# Fitting a nanobody to the molybdopterin synthase sulfur carrier subunit

This site on the bacterial molybdopterin synthase sulfur carrier subunit posed a problem of mixed chemistry. Acidic helices lay beside a strand and a loop that offered lysine, methionine and several small polar residues. A binder had to cover the nonpolar patches while compensating the charged and polar groups for any water it displaced.

Target sequence: MLNSSVLSKTAIDHDSKQLSPTIEIKIECFGAIERLLPSDLSLQTKSGMTISDILDDLICRYPKAESLLDRCACAIGEDIIPRQTLLESDSTVVLLSPVAGG

Starting nanobody (VHH): QVQLQESGGGLVQAGGSLRLSCTTSGFTRGLQVSSWFRQAPGEEREFVGAISKHGGVTDYADSVKGRFTISRDNAKNTFYLQMNSLKTEDTAVYYCAKGSFLEAWDREEEYDYWGQGTQVTVSS

Structure prediction before any mutation:
Amino acid sequence: MLNSSVLSKTAIDHDSKQLSPTIEIKIECFGAIERLLPSDLSLQTKSGMTISDILDDLICRYPKAESLLDRCACAIGEDIIPRQTLLESDSTVVLLSPVAGG
Amino acid sequence: QVQLQESGGGLVQAGGSLRLSCTTSGFTRGLQVSSWFRQAPGEEREFVGAISKHGGVTDYADSVKGRFTISRDNAKNTFYLQMNSLKTEDTAVYYCAKGSFLEAWDREEEYDYWGQGTQVTVSS
């Protein structure tokens, strides 16, 4: 049940509570995962979702990738990051799996 | 099969508080959003609020902001709606729902699983 992007409301007057804005998360894969996920993969989600939320969504959409997604390292930029890391702005999340032989 | 069950509804005086619970059974991997909706008699079902599975992100309808709080206890497969400063217009059947990674948390068609509903009646 994945849907098109939601229009984000990021501007709020001074009297209101700020809504969590919608952010774009791009997924780049290296290693064996490359064969199991589409190229140019991106998602729209609310600011503050975790890497774990993203990975669970990917597993639902691409069940054949479950084993590799459960074992991959996750990075933003040059930093390996924990799966509990909050995504607070547009980000590219890199998934690193072993390169398949041969 | 995923099943949701609400509890904690009842009669409460205006200005009072009530806490609803939604207990989930079954396989929940991929159900990233938990939400509450409500339906007053003769009205359409309306969004109350939602919470993410991992990050604690919440969203609320304007009519309940500052009065209602959603929380969860993943170890018990349960999430909650704490309702404070209740008003007579909060009288409704409250439904819990779960869906996958959703962009539009306030749209009921995006939720795959629903509870049976629990009545909340706020008296003046």

All structures and outcomes here came from computational prediction, and no binding was measured. Residues are numbered sequentially along each chain, not by an antibody scheme. Every swap was made in the nanobody, and each mutant was compared with the parent sequence, meaning the best design up to that point.

## CDR2 against the target's loop and helix

G55D was predicted to weaken binding. The binder's G55 had sat just within reach of target residues G48, T50, D53 and L86, whereas the mutant could not be placed reliably. Crowding or repulsion from D53 were plausible causes, but there were no new contacts to check them against.

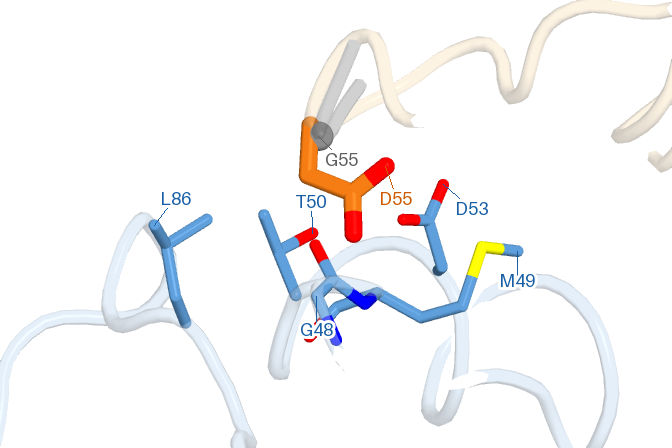
G55D is overlaid on the parent's pose near target G48, M49, T50, D53 and L86, with the old residue gray, the new one orange and target residues blue. Only one of the repeated predictions is pictured each time, with dashes for its possible hydrogen bonds; only those that persist from model to model count as bonds in the text.

T58Q left predicted binding about the same, and the parent sequence was kept. Threonine had grazed the target's S20, and glutamine grazed L19 instead, which suggested a position at the rim of the interface.

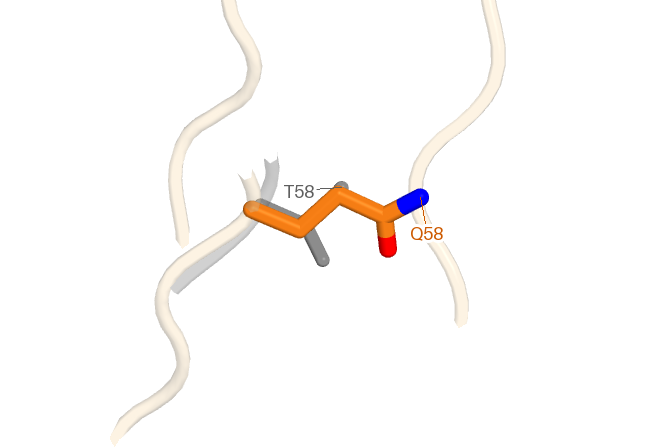
T58Q is shown with the parent overlaid on the mutant's pose and no target residue near enough to draw.

V57G also made little difference to the modelled interface and was not kept. Valine had rested against target K46, G48 and M49. The glycine mutant's pose was uncertain, so the contacts did not explain why losing that side chain was tolerated.

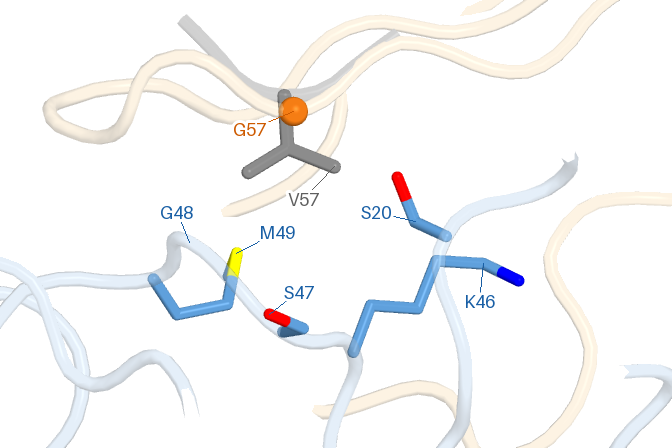
V57G is overlaid on the parent's pose beside target S20 and K46 through M49.

G55T gave a poorer predicted binder. Glycine's light contacts around target T50 and D53 gave way to an uncertain pose. Since neutral threonine was disfavored along with aspartate, limited room or a need for glycine's flexible backbone seemed likelier than charge alone.

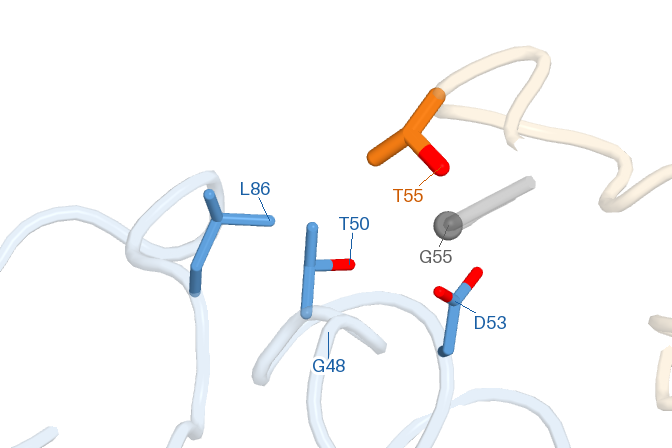
G55T is shown with target G48, T50, D53 and L86.

With V57Y, the modelled interface deteriorated. No dependable pose emerged to replace valine's fit against target K46, G48 and M49. The much larger tyrosine may have been too bulky to lie along that loop.

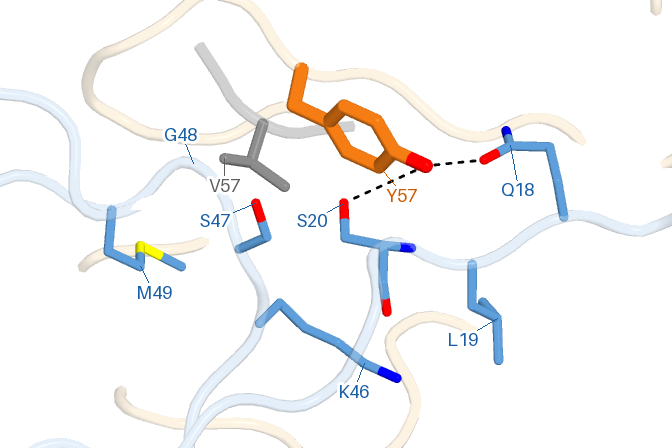
V57Y is shown with target Q18 through S20 and K46 through M49.

H54T brought a predicted loss, leaving the starting design as the parent sequence. Histidine had lain across target T50, S52 and D53, with a backbone hydrogen bond to D53 and another hydrogen bond to D56. The mutant had no reliable placement, perhaps because a short, branched side chain could not cover the same surface as a ring.

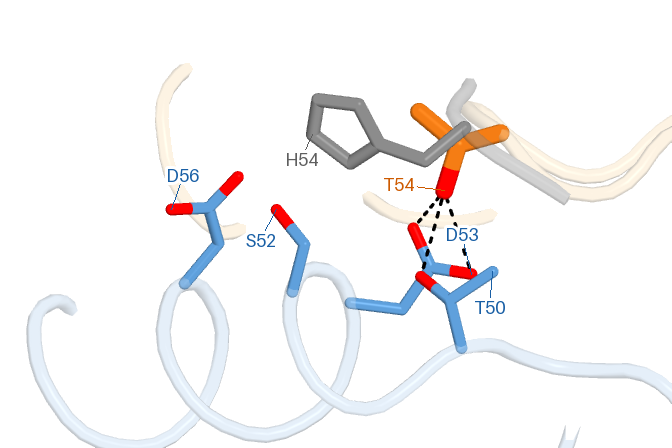
H54T is shown with target T50, S52, D53 and D56.

## CDR3 along the target's strand

E103V was predicted to strengthen binding and was carried forward. Glutamate had packed only against target Q44, while valine reached both Q44 and T45. The pose shifted, and the binder's L102 settled against target L43 and T45 and formed a backbone-to-backbone hydrogen bond with K46. Meanwhile, the binder's F101 lost its packing against target T45, M49 and I54. Valine suits an extended backbone and is easier to bury than a carboxylate, so it may have helped CDR3 lie along the strand.

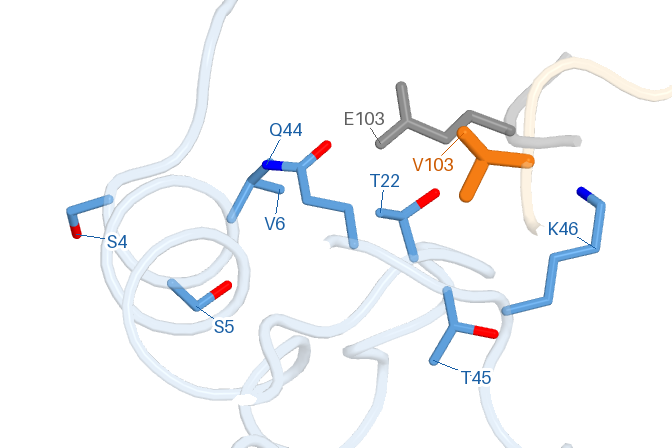
E103V is shown with target residues including T22, Q44, T45 and K46.

## CDR2 beside the target's G48

On this new parent sequence, G55D caused a large predicted loss. Glycine had still been skimming target G48, T50, D53 and L86, and the aspartate mutant again lacked a trustworthy pose. The change in CDR3 had apparently made this spot no more welcoming to a side chain.

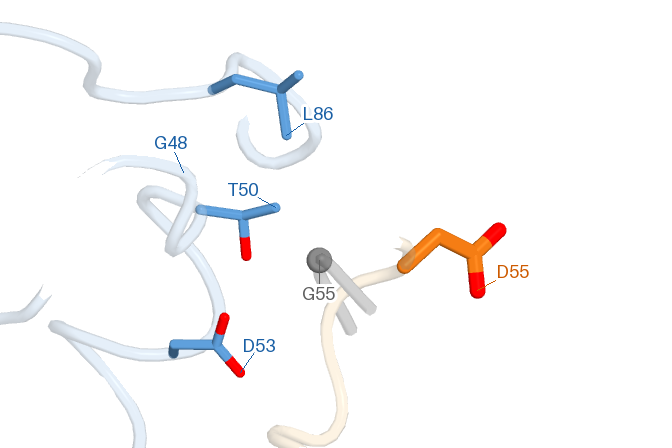
G55D is overlaid on the parent's pose near target G48, T50, D53 and L86.

The V57G mutant was now predicted to bind more weakly. Valine had packed against target G48 and M49, but glycine only brushed G48 in a shifted pose. Lost nonpolar contact was a reasonable explanation, although the earlier neutral result showed that the cost depended on the rest of the binder.

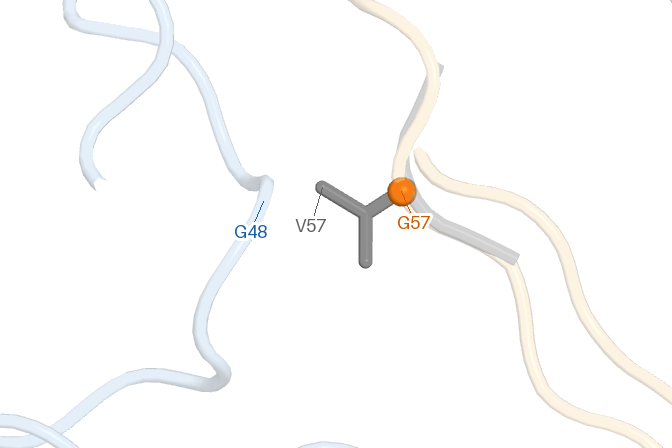
V57G is shown near target G48, with the parent overlaid on the mutant's pose.

## CDR3 on either side of the binder's L102

F101W produced no clear predicted gain or loss and was set aside. In this parent, phenylalanine made only glancing contact with target D57, and tryptophan found no consistent partner. As the pose moved, the binder's D59 gained packing against target L19, while its L102 lost contact with target L43. Those changes may have offset each other.

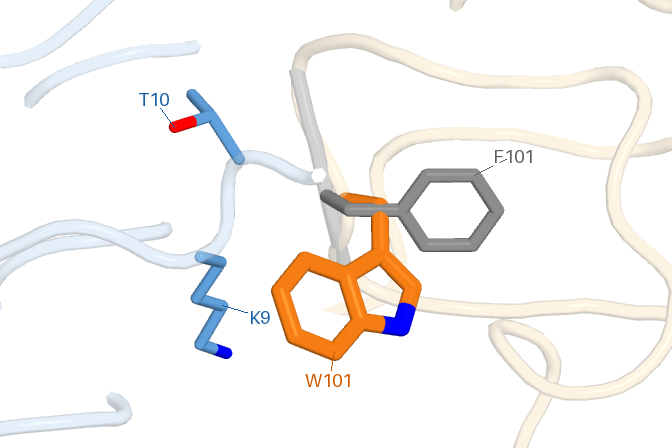
F101W is shown near target K9 and T10, with the parent overlaid on the mutant's pose.

Predicted binding held steady with V103S, so valine stayed. The pose shifted, and serine kept the contact with target T45 while giving up Q44. That a small polar residue did about as well argued against a strict need for a hydrophobic side chain here.

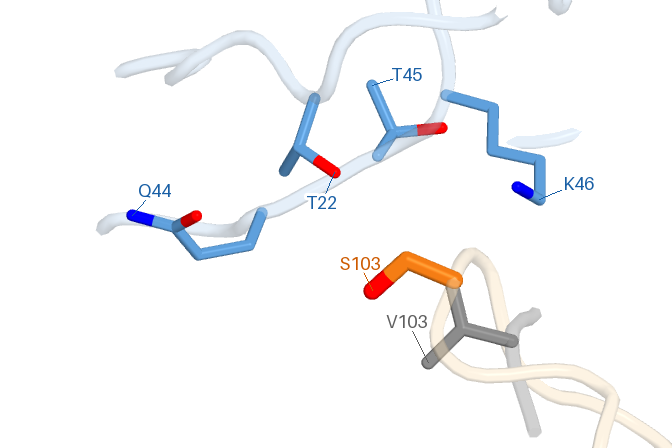
V103S is shown with target T22, Q44, T45 and K46.

## CDR2 and CDR1 at the acidic helices

H54Y improved the modelled interface and joined E103V in the parent sequence. Tyrosine preserved the packing against target T50, S52 and D53, dropped histidine's hydrogen bond to D56 and made a backbone hydrogen bond to D53. Elsewhere, the binder's Q32 gained a hydrogen bond to D53, and its L102 lost packing against target L43. The broader ring may have seated both CDR1 and CDR2 more favorably around D53.

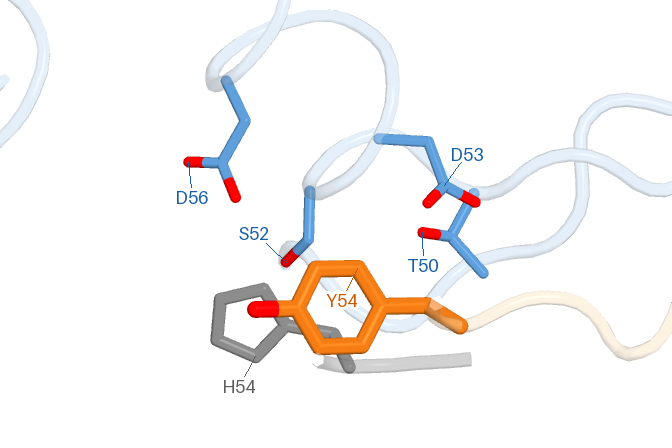
H54Y is shown with target T50, S52, D53 and D56.

Y54S made a poorer predicted binder. Where tyrosine had packed closely, serine scarcely reached target T50 and D53. The pose shifted, and the binder's Q32 and G55 both lost hydrogen bonds to D53. Together with the threonine result, this suggested that a ring at position 54 supported the neighboring polar contacts.

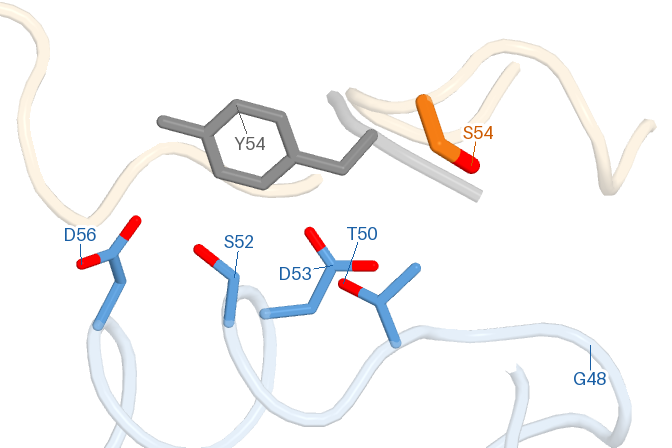
Y54S is shown with target G48, T50, S52, D53 and D56.

R29S was predicted to weaken binding sharply. Arginine had formed salt bridges with target D56, E66 and D70, whereas serine made only faint contact with D56 and I59. The hydrogen bond from the binder's Q32 to target D53 also disappeared. Arginine carries a broad positive group on a long arm, and serine most likely lacked both the charge and the reach for this acidic cluster.

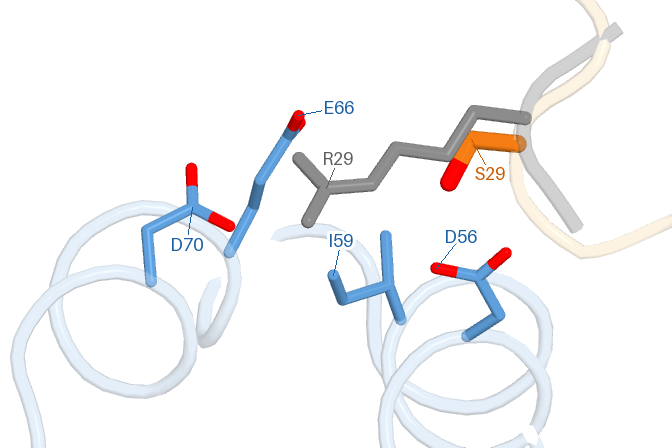
R29S is shown with target D56, I59, E66 and D70.

## CDR3 around the target's T45

V103A led to a predicted loss. Alanine retained valine's packing against target Q44 but not T45. Across this position, the favored valine and serine both contacted T45, while glutamate and alanine packed only against Q44. Engaging T45 therefore seemed to matter more than hydrophobicity.

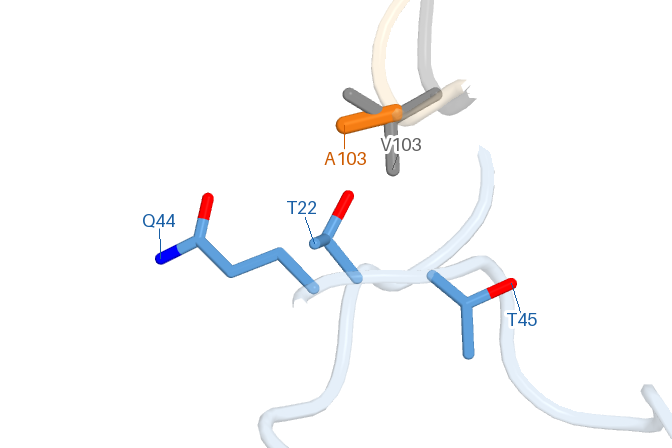
V103A is shown with target T22, Q44 and T45.

F101S delivered a large predicted gain and was kept. In the model of this parent, phenylalanine was again packed against target T45, M49, I54 and D57, yet serine had no stable target contact. The new interactions appeared in CDR2, where the binder's D59 packed against target L19 and hydrogen-bonded to both the backbone and side chain of S20. Removing the ring may have let the binder settle better elsewhere, but the local contacts did not explain so large a gain.

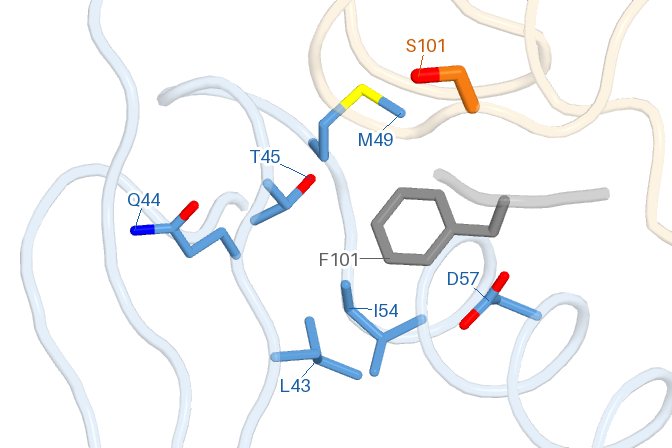
F101S is shown with target L43, Q44, T45, M49, I54 and D57.

## The interface as a whole

The best design overall was E103V+H54Y+F101S. It had a confidently modelled interface and was predicted to bind far more tightly than the starting nanobody.

Final sequence: QVQLQESGGGLVQAGGSLRLSCTTSGFTRGLQVSSWFRQAPGEEREFVGAISKYGGVTDYADSVKGRFTISRDNAKNTFYLQMNSLKTEDTAVYYCAKGSSLVAWDREEEYDYWGQGTQVTVSS

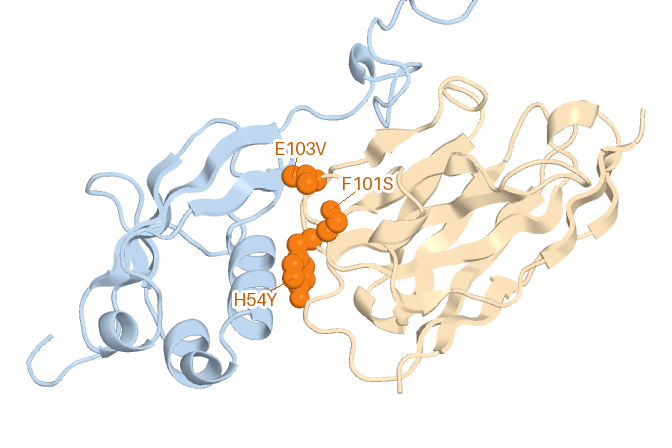
The final complex is shown with the target pale blue, the binder pale orange and the side chains that differ from the start as orange spheres.

At the acidic helices, the predictions favored a long, positive side chain at binder position 29, where arginine bridged target D56, E66 and D70. They also favored a ring at position 54, with tyrosine ahead of histidine. The binder's Q32 and K53 added polar contacts to target D53 and D56 respectively, though neither was varied.

Along the target's loops, the models preferred glycine at binder position 55 and a compact valine at 57. The binder's D59 engaged target L19, S20 and K46, and its W105 covered K46 and M49, but these roles rested on contacts alone. At the strand, the favored arrangement was a small serine at binder position 101, a backbone hydrogen bond from L102 to target K46, and a residue at 103 able to contact target T45, such as valine or serine.

The predictions argued against removing the arginine at 29, shrinking 54, adding a side chain at 55, putting glycine or tyrosine at 57, keeping a bulky aromatic at 101, or using glutamate or alanine at 103.